Tuning a minibinder against the transcriptional activator HxlR

The target is the HTH-type transcriptional activator HxlR from Myroides: MGIKDSMSILSGKWKLHILGTLLLHDKLRFMELQRALGDISAKVLSKELRDLELNQLIYRTEIDGAVVAVEYEISPFGITLTPVIQSLANWGNTYRQEIIQQMEKNKGLKTK

The starting binder, which serves as the first reference: SEIDDVLDEIDENYDAAGLLKQTLDAFARDRRERERAGGSTRREQARDARAIRIVTNIYKNLITFLDSMNDVARRLKAAEDAAADDDDD

All structures and binding changes described here are computer predictions, not measurements.

What does Asn13Leu/Tyr59Ile do to the binder? The pair is predicted to boost binding. Asn13 only brushes the target's Leu10, while leucine also reaches lightly toward Gly12 and Leu16, plausibly a better match for these nonpolar neighbors. Position 59 makes no lasting contact with the target as either residue, and neither mutation can be credited alone. This mutant becomes the reference.

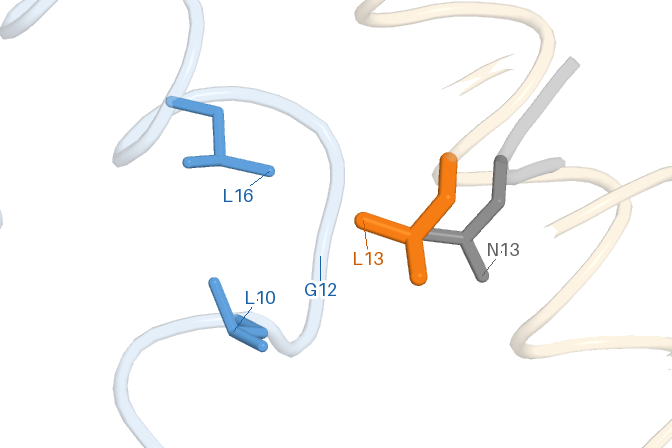
Asn13Leu near the target's Leu10, Gly12 and Leu16, with the old side chain in gray, the new one in orange and target residues in blue. These views use one predicted model apiece and draw its polar contacts as dashes; the text follows the consensus of the predictions, so the two can differ.

How does Glu12Ser/Ile58Glu compare? It underperforms in silico. Ser12 settles against the target's Gly12, which the glutamate only skimmed along with Lys13. In the second helix, Ile58 rests on the target's Thr82, whereas Glu58 merely grazes Leu23, Thr82 and Ile85. Placing a charge on this largely nonpolar patch is a likely cost.

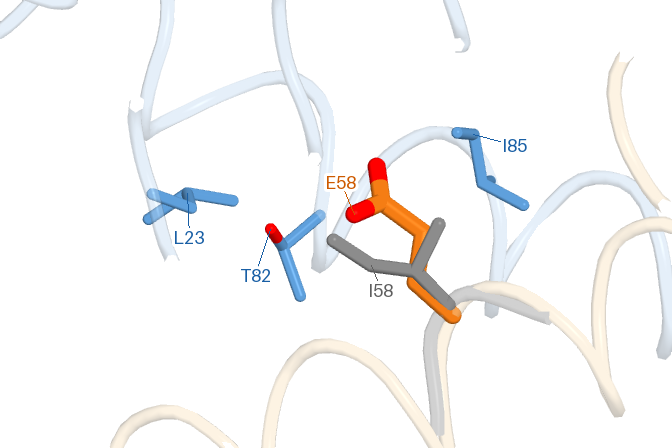
Ile58Glu with the target's Leu23, Thr82 and Ile85.

What happens with Val55Tyr/Arg75Ala? Predicted affinity decreases sharply, and the binder can no longer be placed reliably. In the reference, Val55 nestles against the target's Leu23 and Leu24, where a tyrosine ring may not fit. Alanine removes the repulsion between Arg75 and the target's Arg96, but is probably too short to reach Ile100 and Met103 as the arginine does. Either mutation could be responsible.

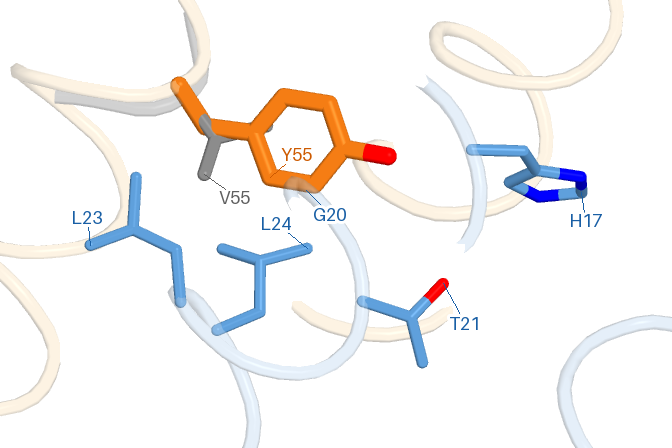
Val55Tyr with the target's His17, Gly20, Thr21, Leu23 and Leu24.

And Leu62His/Phe65Tyr? Predicted binding is essentially unchanged, so the reference stays. His62 meets the target's Leu16 just as leucine does, and Tyr65 keeps the phenylalanine's hold on the target's Leu88 and Ala89. Both sites seem to accept some polarity in a side chain that still offers a broad face for packing.

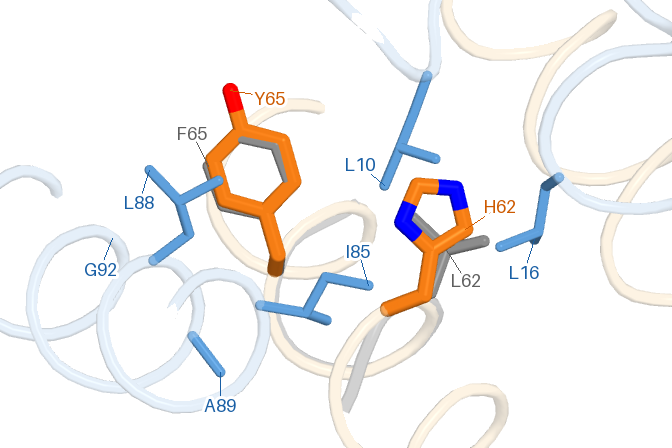
Phe65Tyr and Leu62His with the target's Leu10, Leu16, Ile85, Leu88 and Ala89.

What is the effect of Glu9Asp/Phe65Leu? It is predicted to diminish binding greatly. Position 9 has no consistent target contact before or after. Leu65 still touches the target's Leu88 and Ala89, but one helical turn away the binder's Met69 loses the target's Gly92 and Tyr95. The aromatic ring may be needed to seat this stretch of helix.

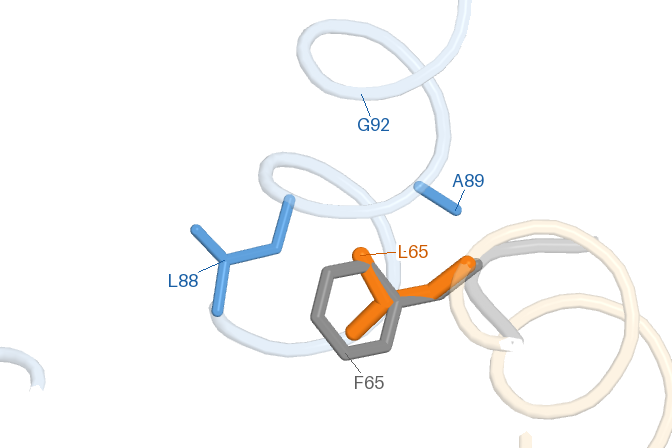
Phe65Leu with the target's Leu88, Ala89 and Gly92.

How does Glu9Ser/Leu20Thr fare? It performs on a par with the reference in silico and is not kept. Ser9, like the glutamate, stays clear of the target. Leu20 lies against the target's His17 and Gly20, while the shorter threonine only skims these and Leu16. Close packing at binder position 20 therefore appears dispensable.

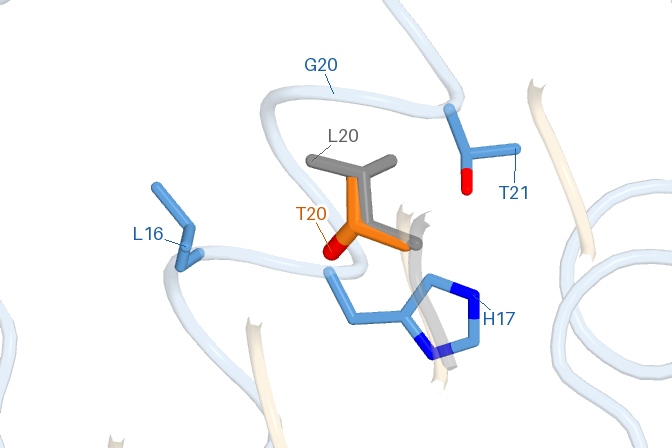
Leu20Thr with the target's Leu16, His17, Gly20 and Thr21.

What comes of Leu19Val/Leu62Trp? Predicted affinity holds steady. Val19 preserves both the side-chain contact and the backbone hydrogen bond with the target's His17. Trp62 spreads beyond the target's Leu16 to cover Leu10 and Ile85 as well. There is evidently room for a large ring, but the extra coverage brings no net gain and the reference stands.

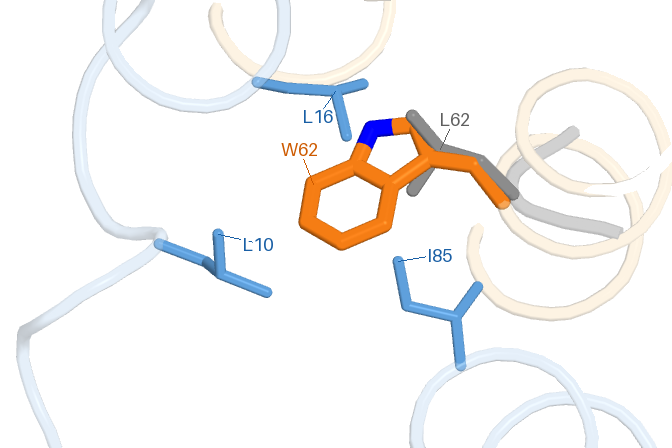
Leu62Trp with the target's Leu10, Leu16 and Ile85.

What about Glu9Asp/Ile58Pro? This mutant underperforms badly in silico, with no dependable binding arrangement. Glu9 makes no regular contact in the reference, whereas Ile58 leans on the target's Thr82 from within the second helix. Proline cannot donate a backbone hydrogen bond and may distort that helix. It is the likelier cause, although Glu9Asp has now appeared in two poor mutants and cannot be cleared.

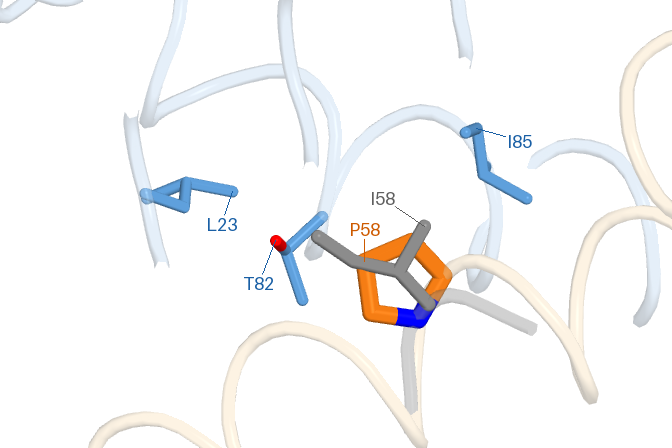
Ile58Pro with the target's Leu23, Thr82 and Ile85.

Where does Leu13Asn/Val72Ala lead? Predicted affinity drops steeply. Restoring asparagine gives up the leucine's light touch on the target's Leu10, Gly12 and Leu16. Val72 fits among the target's Tyr95, Arg96 and Ile99, but alanine reaches only Tyr95, and the binder's Ile58, Phe65 and Met69 also shed contacts. Losing nonpolar surface at both sites probably loosens the interface.

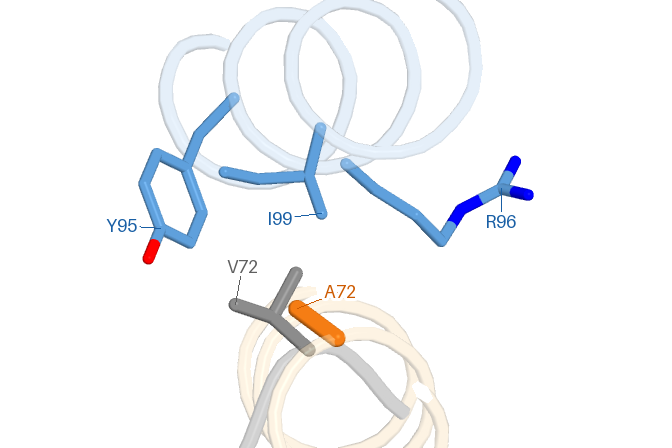
Val72Ala with the target's Tyr95, Arg96 and Ile99.

How does the binder respond to Phe65Leu/Asp71Asn? A large decrease in affinity is predicted. Asn71 stays beside the target's Arg96 but, being neutral, loses the aspartate's salt bridge. Leu65 again keeps the target's Leu88 and Ala89, and again the binder's Met69 comes away from the target's Gly92 and Tyr95. The repeated pattern points to Phe65Leu and leaves the value of the salt bridge uncertain.

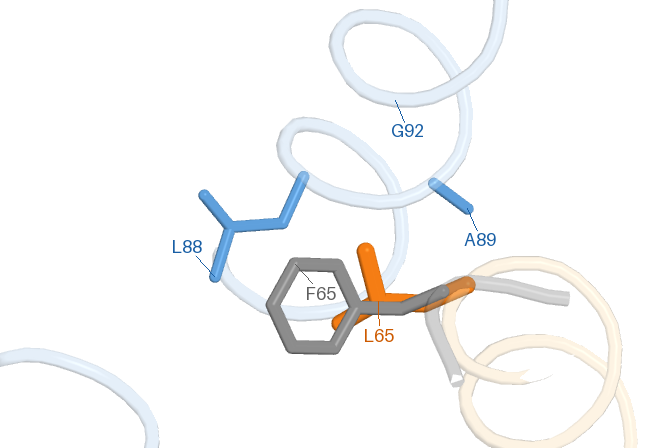
Phe65Leu with the target's Leu88, Ala89 and Gly92.

What does Leu19Gln/Phe27Met bring? It is predicted to diminish binding severely, and no trustworthy complex emerges. In the reference, Leu19 adjoins the target's His17, and Phe27, farther along the first helix, covers the target's Leu24 and His25. Glutamine adds polarity at one site, while methionine trades a flat, rigid ring for a flexible chain at the other. This mutant cannot separate the two effects.

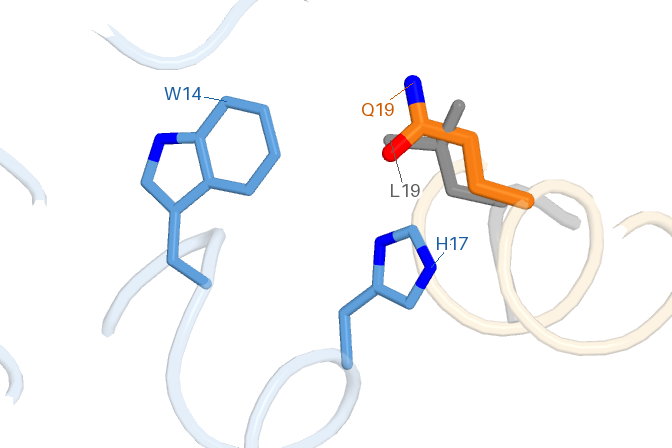
Leu19Gln with the target's Trp14 and His17.

What changes with Asn61Ser/Arg75Leu? Predicted binding barely moves, and the mutant is set aside. Ser61 retains the target's Ile85 and Gln86 but lets go of Ala89. Leu75 keeps the target's Met103, loses Ile100 and no longer puts a positive charge near Arg96. Relief of that repulsion may offset the lost packing. Arginine itself seems unnecessary here, which casts more suspicion on the earlier Val55Tyr.

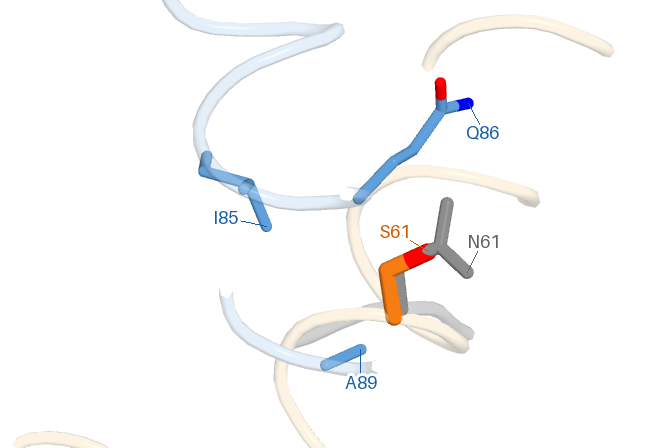
Asn61Ser with the target's Ile85, Gln86 and Ala89.

How does Val72Thr/Ala79Gln measure up? Predicted affinity decreases. Thr72 holds on to the target's Tyr95 and Ile99 but loses Arg96, and the binder's Ser68 and Met69 each give up some packing nearby. Gln79 lies more fully against the target's Met103 than alanine does. Threonine has nearly the shape of valine, so its hydroxyl may be unwelcome in this mostly nonpolar niche.

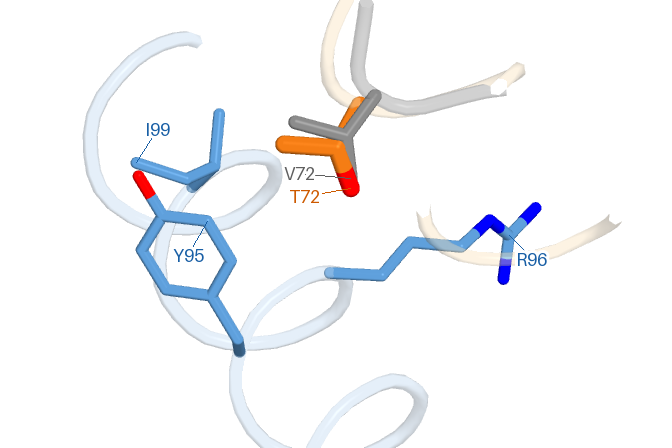
Val72Thr with the target's Tyr95, Arg96 and Ile99.

What follows from Glu12Asp/Leu19Gly? The mutant outperforms the reference in silico. The shorter Asp12 sits firmly against the target's Gly12 and Lys13, which glutamate only brushed, and its charge suits the lysine. Gly19 loses the side-chain contact with the target's His17 but keeps the backbone hydrogen bond. A closer approach of the first helix might explain the gain, though the mutations are not tested separately. Both are carried into the new reference.

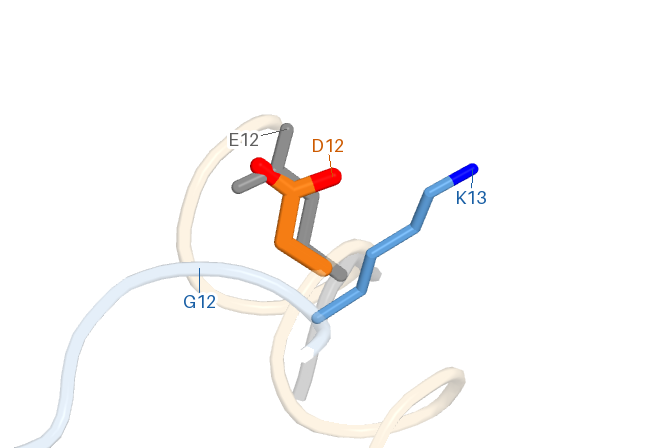
Glu12Asp with the target's Gly12 and Lys13.

What difference does Leu13Phe/Ala51Lys make? It roughly ties with the new reference in silico and is not adopted. Leu13 now rests on the target's Leu10 and Ser11, and phenylalanine adds Leu16. Lys51 keeps the alanine's contact with the target's Leu24, hydrogen bonds to that residue's backbone and forms a salt bridge with Asp26. However, the binder's Arg47 loses its hydrogen bonds to the backbone of the target's Leu23 and Leu24, so one polar anchor may simply replace another.

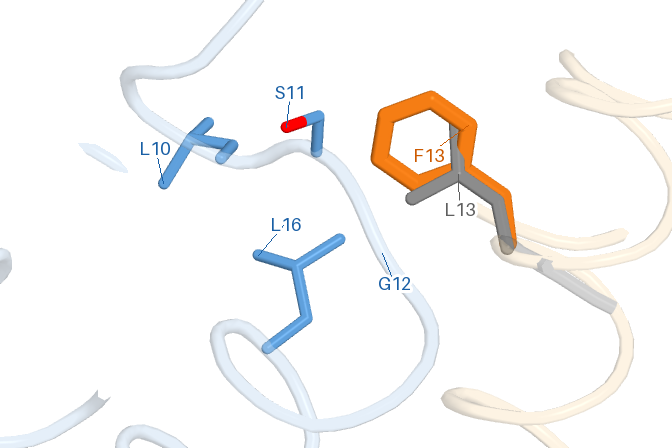
Leu13Phe with the target's Leu10, Ser11, Gly12 and Leu16.

And what of Ile52Met/Asp86His? No real change in affinity is predicted. Position 52 just grazes the target's Leu24 with either side chain. Near the binder's C-terminus, Asp86 has a faint contact with the target's Lys110 that histidine lacks. Both positions lie at the fringe of the interface, which probably explains the indifference.

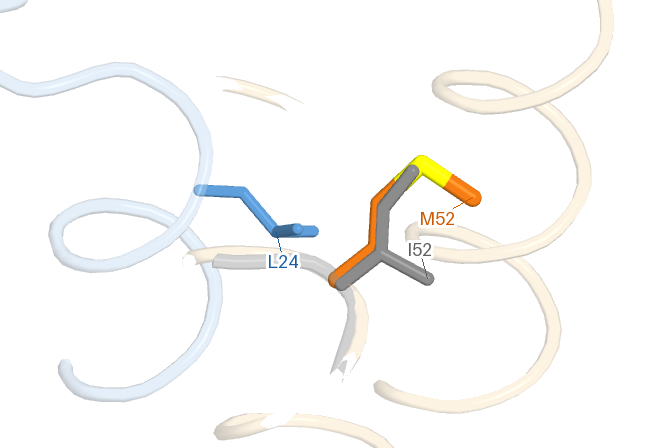
Ile52Met with the target's Leu24.

How does Phe27Met/Ile52Trp turn out? It falls far short of the reference in silico, without a reliable bound position. Tryptophan could crowd position 52, where isoleucine only skims the target's Leu24. Yet this is also another collapse involving Phe27Met, which suggests that the ring over the target's Leu24 and His25 matters.

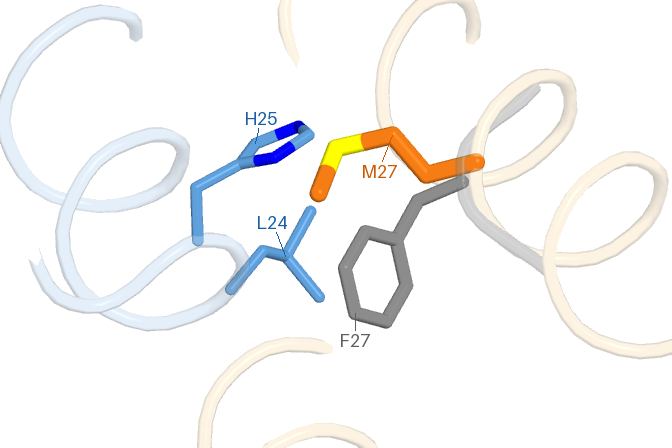
Phe27Met with the target's Leu24 and His25, the mutant laid onto the reference's pose.

What is the result of Leu20Arg/Val72Pro? Predicted affinity plunges, and the binder's placement becomes uncertain. Arginine brings a long, charged chain to the spot where Leu20 meets the target's His17 and Gly20, so the earlier tolerance of threonine need not extend to it. Proline may kink the second helix where Val72 engages the target's Tyr95, Arg96 and Ile99. Either could be enough.

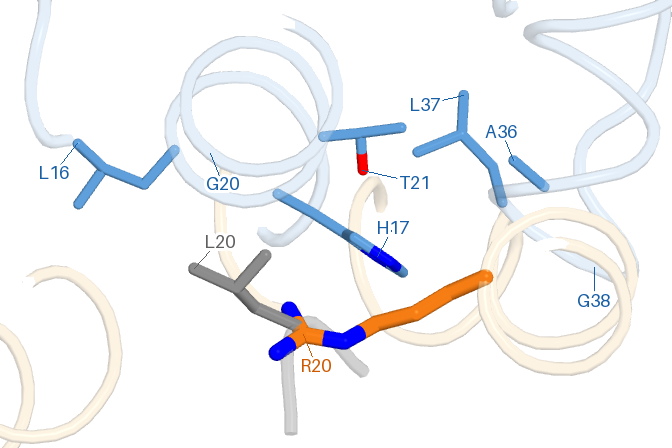
Leu20Arg with the target's Leu16, His17, Gly20, Thr21 and Ala36, the mutant laid onto the reference's pose.

What does Ala51Pro/Val72Leu do? The pair is predicted to diminish binding. Pro51 still touches the target's Leu24, but the binder's Arg47 loses its hydrogen bonds to the target's backbone. Leu72, though larger than valine, keeps only the target's Tyr95, dropping Arg96 and Ile99, and the binder's Arg75 parts from the target's Met103. Shape may count as much as hydrophobicity at position 72, though the proline could share the blame.

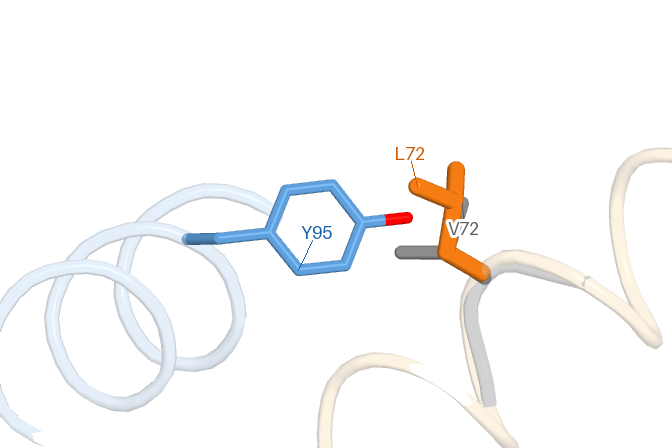
Val72Leu with the target's Tyr95, the reference binder laid onto the mutant's pose.

The best design overall carries Glu12Asp/Asn13Leu/Leu19Gly/Tyr59Ile. It far outperforms the starting binder in silico, and its interface is predicted with confidence.

Its sequence is: SEIDDVLDEIDDLYDAAGGLKQTLDAFARDRRERERAGGSTRREQARDARAIRIVTNIIKNLITFLDSMNDVARRLKAAEDAAADDDDD

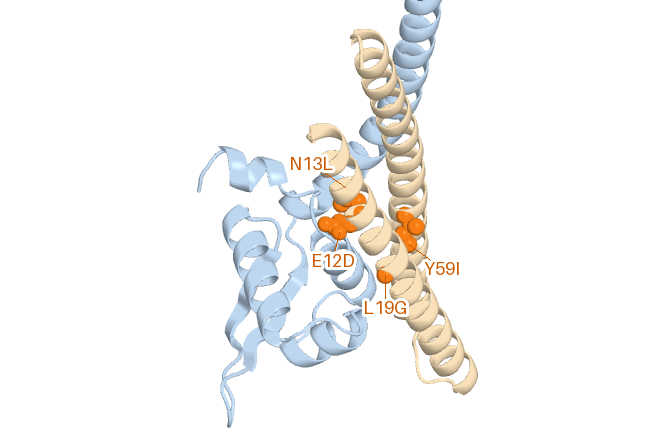
The final complex, with the target in pale blue, the binder in pale orange and the side chains that differ from the start as orange spheres.

What, then, does this target want from a binder? Since every mutant pairs two changes, the preferences at single positions are inferences. Along the first helix, the predictions favor a short acidic residue at 12 beside the target's Lys13, a nonpolar one at 13 near the target's Leu10, and an aromatic ring at 27 over the target's Leu24 and His25. Position 19 needs no side chain for its backbone hydrogen bond to the target's His17, and the best design has glycine there.

Along the second helix, the predictions favor compact nonpolar residues at 55 and 58, phenylalanine or tyrosine at 65 against the target's Leu88 and Ala89, and valine at 72 among the target's Tyr95, Arg96 and Ile99. The best design also retains hydrogen bonds from Thr23, Arg47 and Ser68, the packing of Met69, and the salt bridge from Asp71 to the target's Arg96. Binder positions 61, 62 and 75 leave room for variation.

The predictions argue against proline within the second helix, a charge at 58 or 20, a bulky ring at 55, the loss of either ring at 27 or 65, and any of the replacements tried for Val72. Added contacts alone do not assure better predicted binding, so each should be weighed against what neighboring residues lose.